Side-chain substitutions in a nanobody designed against Actinacidiphila immunity protein 50

The target was immunity protein 50 from Actinacidiphila, or possibly one domain of it: MDGSDWLRLMDSSEALARLYTRPPDLASFDLFSVHIDERDTSLTLGFALDSLPERPPREWTEKGLNAFEFFLTFEGISHLRIDGWYGSRADSVTLTTGAPGEIRTEIRGDGFSASWDARRARVLRIRAYLAARHE

The starting binder was a nanobody (VHH): QVQLVESGGGLVQSGDSLRLSCTASGRTLSDELVGWYRQAPGKRRELVADITDQGLTDYADSVKGRFTISRDNTKDTVYLQMNSLKPEDTAVYYCNAWFIRLMREYWGKGTQVTVSS

Predicted starting complex, target first:
Amino acid sequence: MDGSDWLRLMDSSEALARLYTRPPDLASFDLFSVHIDERDTSLTLGFALDSLPERPPREWTEKGLNAFEFFLTFEGISHLRIDGWYGSRADSVTLTTGAPGEIRTEIRGDGFSASWDARRARVLRIRAYLAARHE
Amino acid sequence: QVQLVESGGGLVQSGDSLRLSCTASGRTLSDELVGWYRQAPGKRRELVADITDQGLTDYADSVKGRFTISRDNTKDTVYLQMNSLKPEDTAVYYCNAWFIRLMREYWGKGTQVTVSS
């Protein structure tokens, strides 16, 4: 298994998977949100792109939508480390199989890193919208 | 506090249909990812179906073609239509919603569906 096949590690992934021929590189998205909820031991990442996915539903293009977002949530978080986080850009976001029944996530960027283990991961909320364009 | 409320469960025979409903107390579901999960005794809770605010759906392989998830925004309700029910569909069915403005997942208390042979 190549590490770029991260969708296989996710629950509720079919709707996102149908938008691509291969799992997209998570570092190609703007990582605009990281949310940690200690009550649920959960962590949620928000990803966005100022373009549509490779194989968008026809309705999105017909409506003139030009941007796309989705969320990944990680449950049963342990071994959470964050070092130097101050921005939303990442150079890499990697999900791999960890210990049995666990998913290891690592994020690296310029001057920061984060990592955690999770018992479960899910693809959440997938939506297209119309964003203002620059140039 | 958000509370999800399921209804429509019951005891039926193999081949029958049921329609489950999910609503939220004090909040709407119209902009949210809503899903149905089920858990049979001694089994892990598994996704049955979910639906995004823009109508994208996902189904477990075991229910494709028999179950349909849908959303009625005029009634602020998400439905699971379960046709051609089988004994292996017997489980407690839970509504699940992810409220993006709260960045938080909520579960209902569940409704029992029992399919006898």

The site centred on target residues Arg122 to Ala128, where arginines lay among the hydrophobic Val123, Leu124 and Ile126. Around them were the target's Ser12, the helical Glu14, Ala15 and Trp60, and the strand residues His35, Thr44 and Phe71. Numbering was sequential along each chain and followed no antibody scheme. All structures and changes in binding were computed, and none was checked by experiment. Each variant was made from, and compared with, the best design so far, termed the reference.

The first variant carried Leu56→Phe in CDR2, where leucine had rested against the target's Ala15, Trp60 and Ile126. It scored below the reference. No reliable pose emerged, so a poor fit of the ring could only be conjectured.

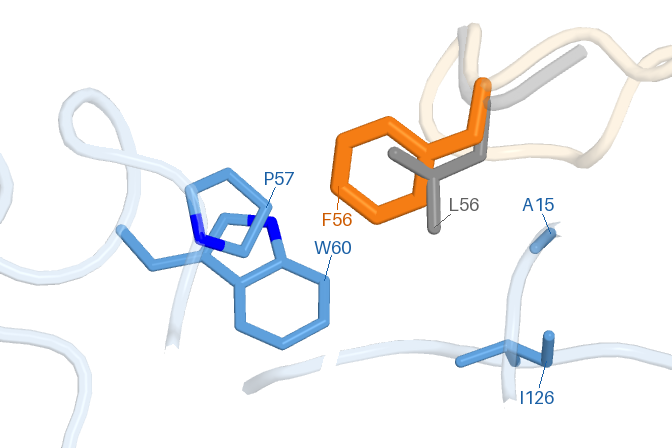
Leu56→Phe laid onto the reference pose, with the old side chain gray, the new one orange, and target Ala15, Pro57, Trp60 and Ile126 blue. Here and below, any dashes link polar atoms that lie close in one sampled model; a bond that most other predictions lack is treated as absent in the text.

Thr52→Phe replaced a CDR2 residue that only grazed target Ile126. Predicted binding was far stronger, and the variant became the reference. The ring lay against target Ala15 and the whole stretch from Val123 to Ile126, probably burying a largely nonpolar surface that threonine was too small to cover.

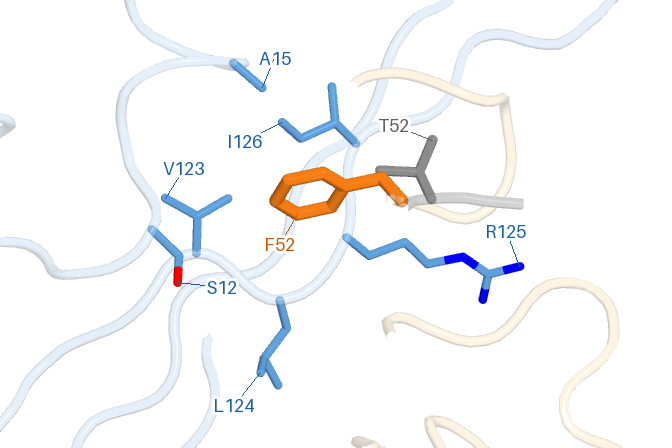
Thr52→Phe with target Ser12, Ala15 and Val123 to Ile126.

Gln54→Gly and Asp58→Ser were combined in CDR2. The glutamine had touched target Arg127 and hydrogen-bonded to Trp60 and the Ala128 backbone. The aspartate had bonded to the backbone of target Glu14 and Ala15, close to the like charge of Glu14. Predicted affinity decreased sharply. The complex could not be modelled with confidence, and the loss could not be assigned to either substitution.

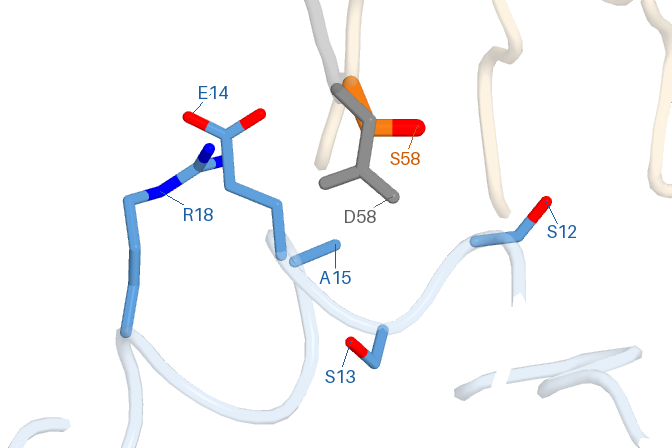
Asp58→Ser with target Ser12 to Ala15 and Arg18.

In CDR3, Trp98→Phe and Met103→Phe altered the residues covering target Leu124 and the His35–Thr44 pair, respectively. This variant scored below the reference. Both phenylalanines kept those partners, but binder Asp53 lost its salt bridge to target Arg125 and binder Gln54 its packing on Arg127, suggesting that the effect spread to CDR2.

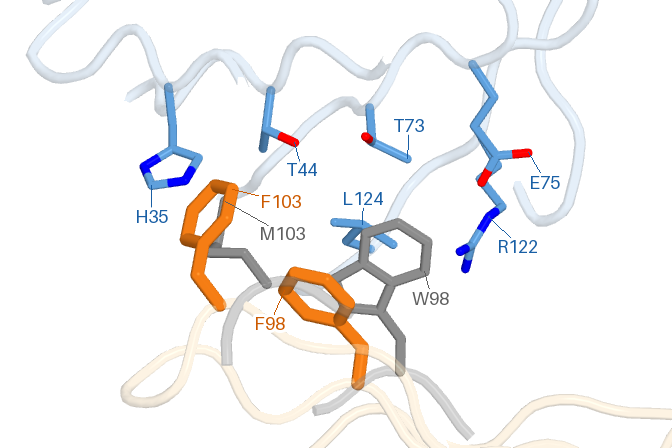
Trp98→Phe and Met103→Phe with target His35, Thr44 and Leu124.

Another variant joined Asp53→Glu and Gln54→Phe to Trp98→Phe. Asp53 had formed salt bridges with target Arg125 and Arg127, while Gln54 bonded to target Trp60 and Ala128 and Trp98 covered Leu124. Predicted binding was much weaker. No dependable pose was available to explain this, although phenylalanine could not have supplied the side-chain hydrogen bonds of glutamine.

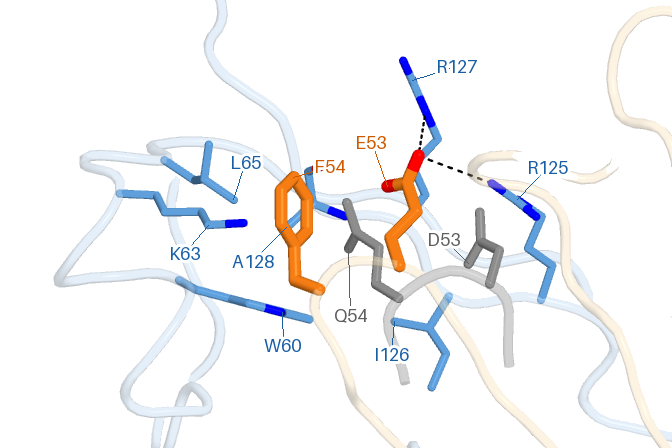
Asp53→Glu and Gln54→Phe with target Trp60 and Arg125 to Ala128.

Leu33→Gln in CDR1 was paired with Asp58→Ser. The leucine had leaned on target Leu124, and the aspartate on target Ser12, Glu14 and Ala15. Predicted affinity increased, and both substitutions were carried forward. Gln33 retained the Leu124 contact and added hydrogen bonds to the backbone of target Val123 and Arg125. Ser58 touched target Ser12, and the backbone of binder Tyr59 bonded to Glu14. Satisfying backbone polar groups and removing a repulsion between acids were both plausible contributions, but the pairing did not separate them.

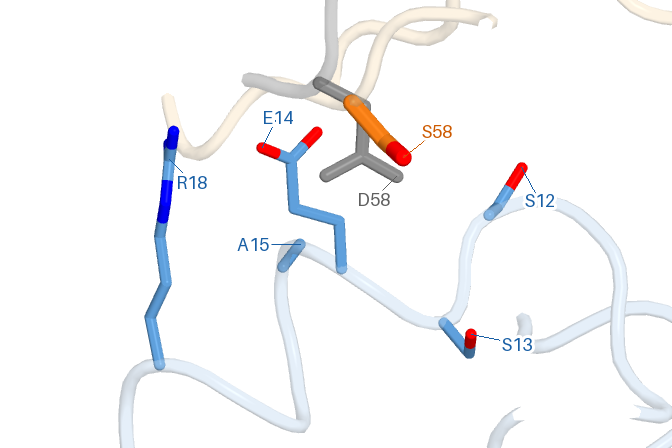
Asp58→Ser beside target Ser12, Glu14, Ala15 and Arg18.

Gln54→Gly was then made alone, removing the side chain from a position that met target Trp60, Arg127 and Ala128. The variant scored below the new reference. Glycine made only glancing contacts, binder Gln33 lost its bonds to the target backbone, and binder Asp53 lost its bridge to Arg127. The glutamine may therefore have helped to keep other contacts in register.

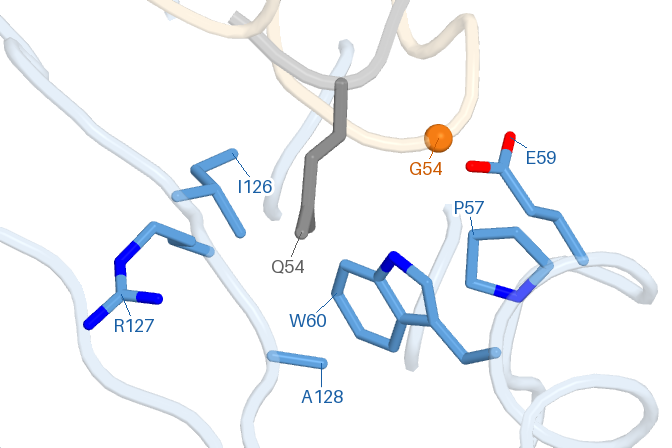
Gln54→Gly with target Pro57, Glu59, Trp60, Arg127 and Ala128.

Thr57→Tyr enlarged a CDR2 residue that scarcely reached target Ala15 and Arg18. A large decrease in predicted affinity followed. Tyr57 bonded to Arg18 only through its backbone, while binder Gln33, Leu47 and Asp50 lost contacts with target Val123, Asp11 and Ser12, respectively. The ring appeared to shift the binder without finding a surface of its own.

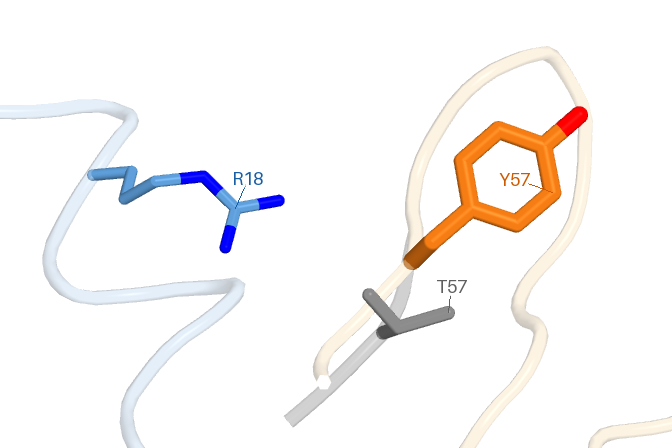
Thr57→Tyr with target Arg18.

Gln33→Asp and Ser58→Arg placed charges where neutral residues had bonded to the target's Val123 and Arg125 backbone and touched its Ser12. The pair scored far below the reference and gave no trustworthy pose. Aspartate, being shorter and lacking an amide donor, was unlikely to reproduce the glutamine's bonds, though the bulky arginine could equally have been responsible.

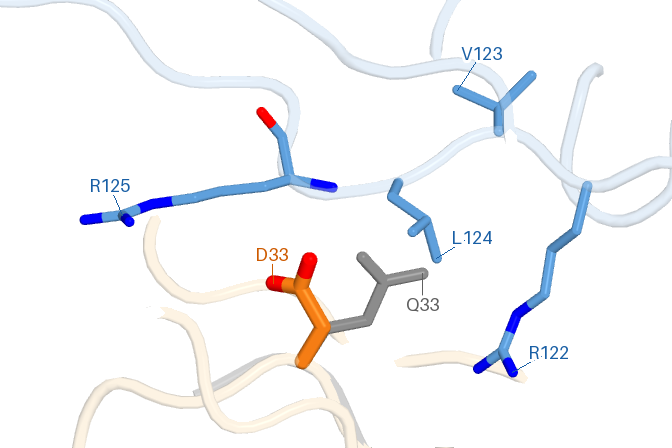
Gln33→Asp laid onto the reference pose, with target Arg122 to Arg125.

Ser58→Gly and Ile100→Val shortened two residues, the first lying on target Ser12 and the second, in CDR3, on target Phe71 and Arg125. Predicted binding was weaker. Glycine only brushed the target around Glu14, and valine kept Arg125 but no longer reached Phe71. Looser packing at either position may have accounted for the decrease.

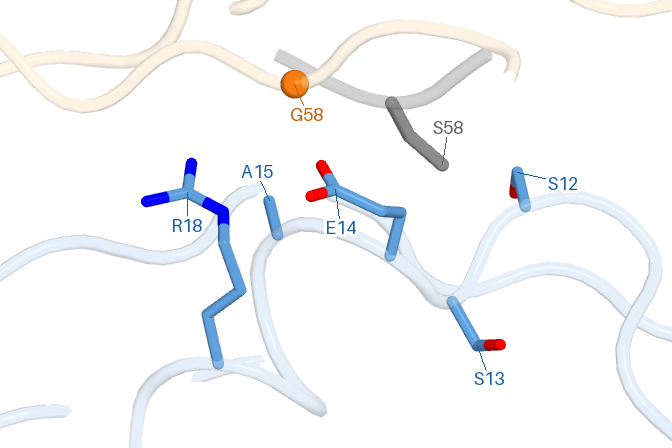
Ser58→Gly with target Ser12 to Ala15 and Arg18.

Phe52→Ile, Leu56→Ile and Trp98→Ile were introduced together. Phe52 had spanned target Ser12, Ala15 and Val123 to Ile126, while the other two covered Ile126 and Leu124, respectively. Predicted affinity decreased greatly, and the binder could not be placed reliably. Losing the broad ring at position 52 was a plausible cause, but was not tested alone here.

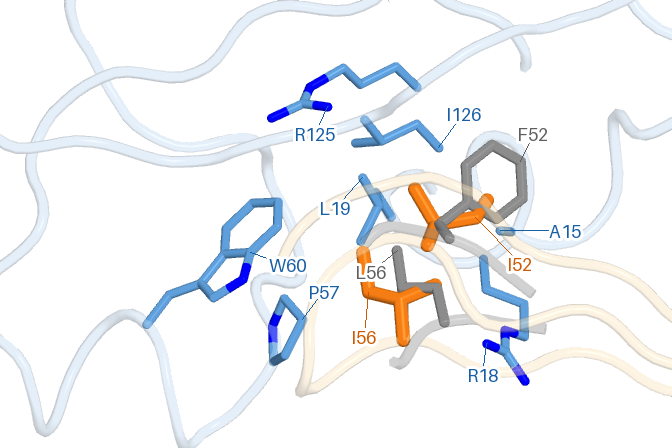
Phe52→Ile and Leu56→Ile with target Ala15, Trp60, Arg125 and Ile126.

Asp50→Asn, Phe52→Tyr and Ser58→Arg changed three CDR2 residues bordering target Ser12. Asp50 had also formed a salt bridge with target Arg122, and Phe52 had covered Val123 to Ile126. The variant scored far below the reference. Its pose was uncertain, leaving the lost charge, the added hydroxyl and the arginine's bulk as unresolved explanations.

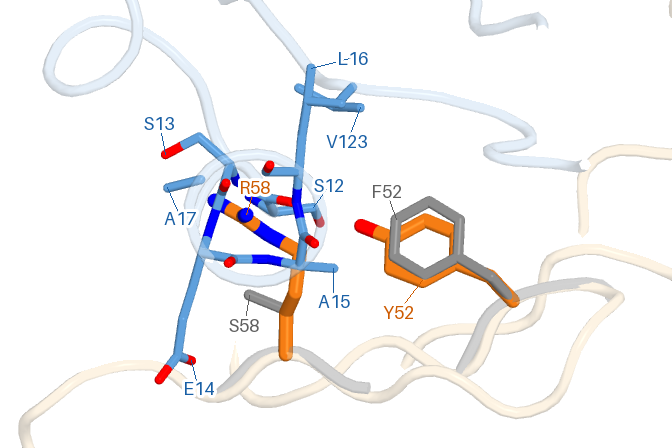
Phe52→Tyr and Ser58→Arg laid onto the reference pose, with target Ser12 to Ala17 and Val123.

Leu56→Ile, made singly, moved the branch point of a side chain resting on target Ile126. Predicted binding was weaker, even though isoleucine touched target Ala15 and Trp60 as well as Ile126. The contacts did not explain this result. Together with the phenylalanine variant, it suggested that shape mattered here beyond hydrophobicity.

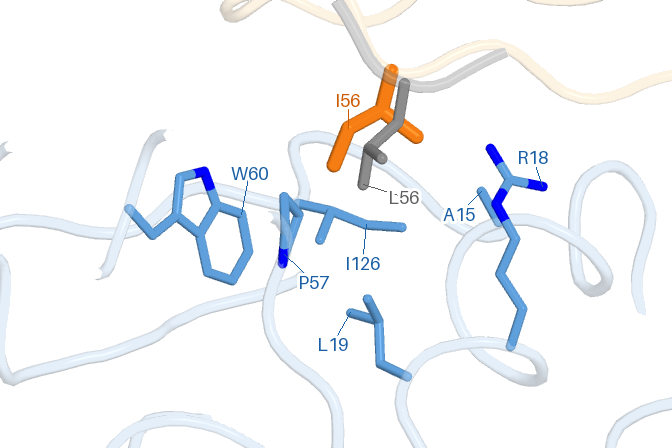
Leu56→Ile with target Ala15, Trp60 and Ile126.

Arg104→Trp removed a positive CDR3 charge that had sat near target Arg39. Predicted affinity decreased. Tryptophan lay against target Asp37, Arg39 and Asp40, a charged patch that perhaps suited arginine better than an aromatic ring despite the apparent repulsion.

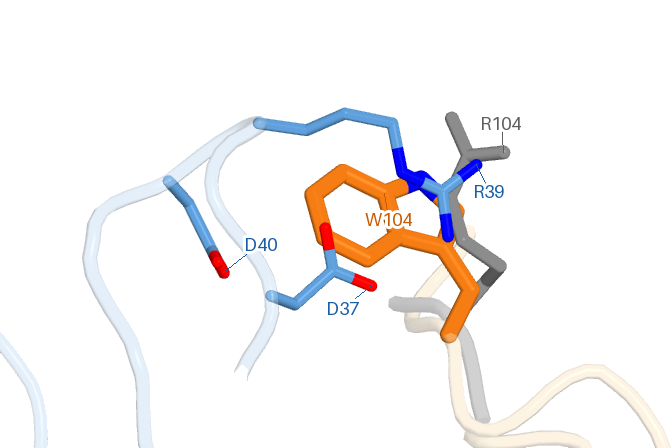
Arg104→Trp with target Asp37, Arg39 and Asp40.

Leu56→Pro and Thr57→Leu altered neighbours that had, respectively, contacted target Ile126 and skimmed target Ala15 and Arg18. Predicted binding was far weaker, with no well-defined pose. Proline might have distorted CDR2, although its effect could not be distinguished from that of the new leucine.

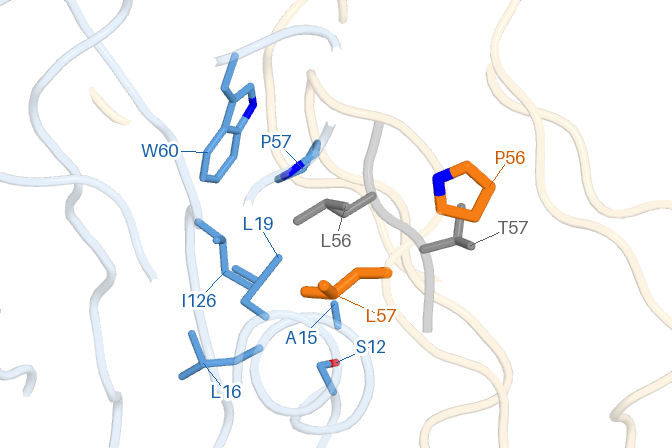
Leu56→Pro and Thr57→Leu laid onto the reference pose, with target Ala15, Trp60 and Ile126.

Gly35→Gln, Asp53→Gly and Ile100→Val involved all three CDRs. Gly35 had hardly touched target Arg122, Asp53 had paired with target Arg125 and Arg127, and Ile100 had covered target Phe71 and Arg125. The combination scored far below the reference. Gln35 made little contact and Val100 kept both partners, but the salt bridges at position 53 vanished, as did the bond from binder Tyr37 to Arg122. Poorer pairing with the target's arginines was thus one possible cause.

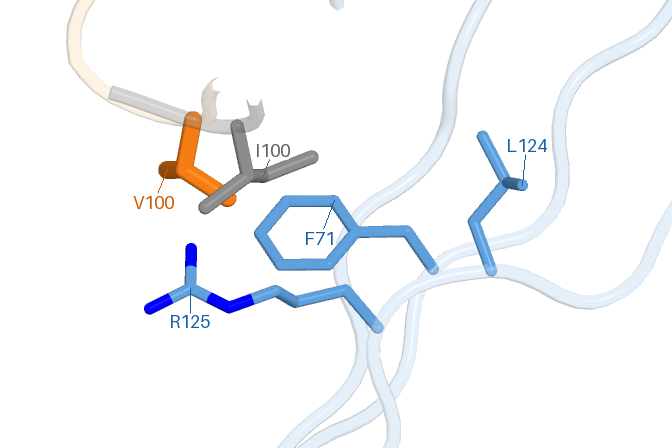
Ile100→Val with target Phe71, Leu124 and Arg125.

Trp98→Phe, Ile100→Glu and Glu105→Ile were combined in CDR3. The tryptophan had rested on target Leu124 and the isoleucine on target Phe71 and Arg125, while the glutamate lay near the target's acidic Asp40 and Glu75. Predicted affinity increased, and this variant became the reference. Phe98 contacted both Leu124 and Arg125, and Ile105 joined it on Leu124. Glu100 preserved the earlier packing and formed salt bridges with target Arg125 and Arg127, although it approached target Glu69 and binder Asp53 lost its bridge to Arg127. Moving a negative charge from acidic to more basic surroundings probably helped, but no substitution could be credited individually.

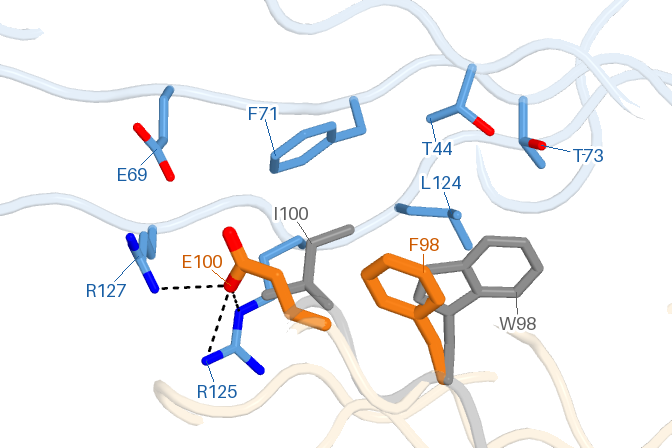
Trp98→Phe and Ile100→Glu with target Glu69, Phe71, Leu124, Arg125 and Arg127.

The best design overall carried Leu33→Gln, Thr52→Phe, Asp58→Ser, Trp98→Phe, Ile100→Glu and Glu105→Ile. It scored far above the starting nanobody, and its interface was predicted with confidence. Its sequence was: QVQLVESGGGLVQSGDSLRLSCTASGRTLSDEQVGWYRQAPGKRRELVADIFDQGLTSYADSVKGRFTISRDNTKDTVYLQMNSLKPEDTAVYYCNAFFERLMRIYWGKGTQVTVSS

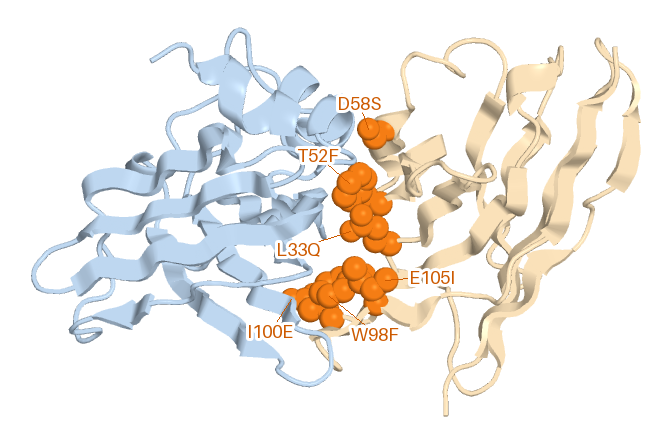
The final complex, with the target pale blue, the binder pale orange and the side chains that differ from the start as orange spheres.

Taken together, the predictions favored a binder that covered the target's Val123 to Ile126 with nonpolar side chains and met the adjoining arginines with acids. The clearest evidence was for phenylalanine at binder position 52, and single substitutions also supported keeping Gln54, Leu56, Thr57 and Arg104. Support for the other changes came only in groups: a backbone-bonding Gln33 with a small, neutral Ser58, and Phe98 and Ile105 over target Leu124 with an acidic Glu100. Binder Glu32, Asp50 and Asp53 completed the modelled pairing with target Arg122 and Arg125. The predictions disfavored glycine at binder position 54, a ring or β-branch at 56, and large aromatics at 57 or 104. Combinations that placed arginine at 58 or replaced Asp50, Phe52 or Asp53 also scored far below their references.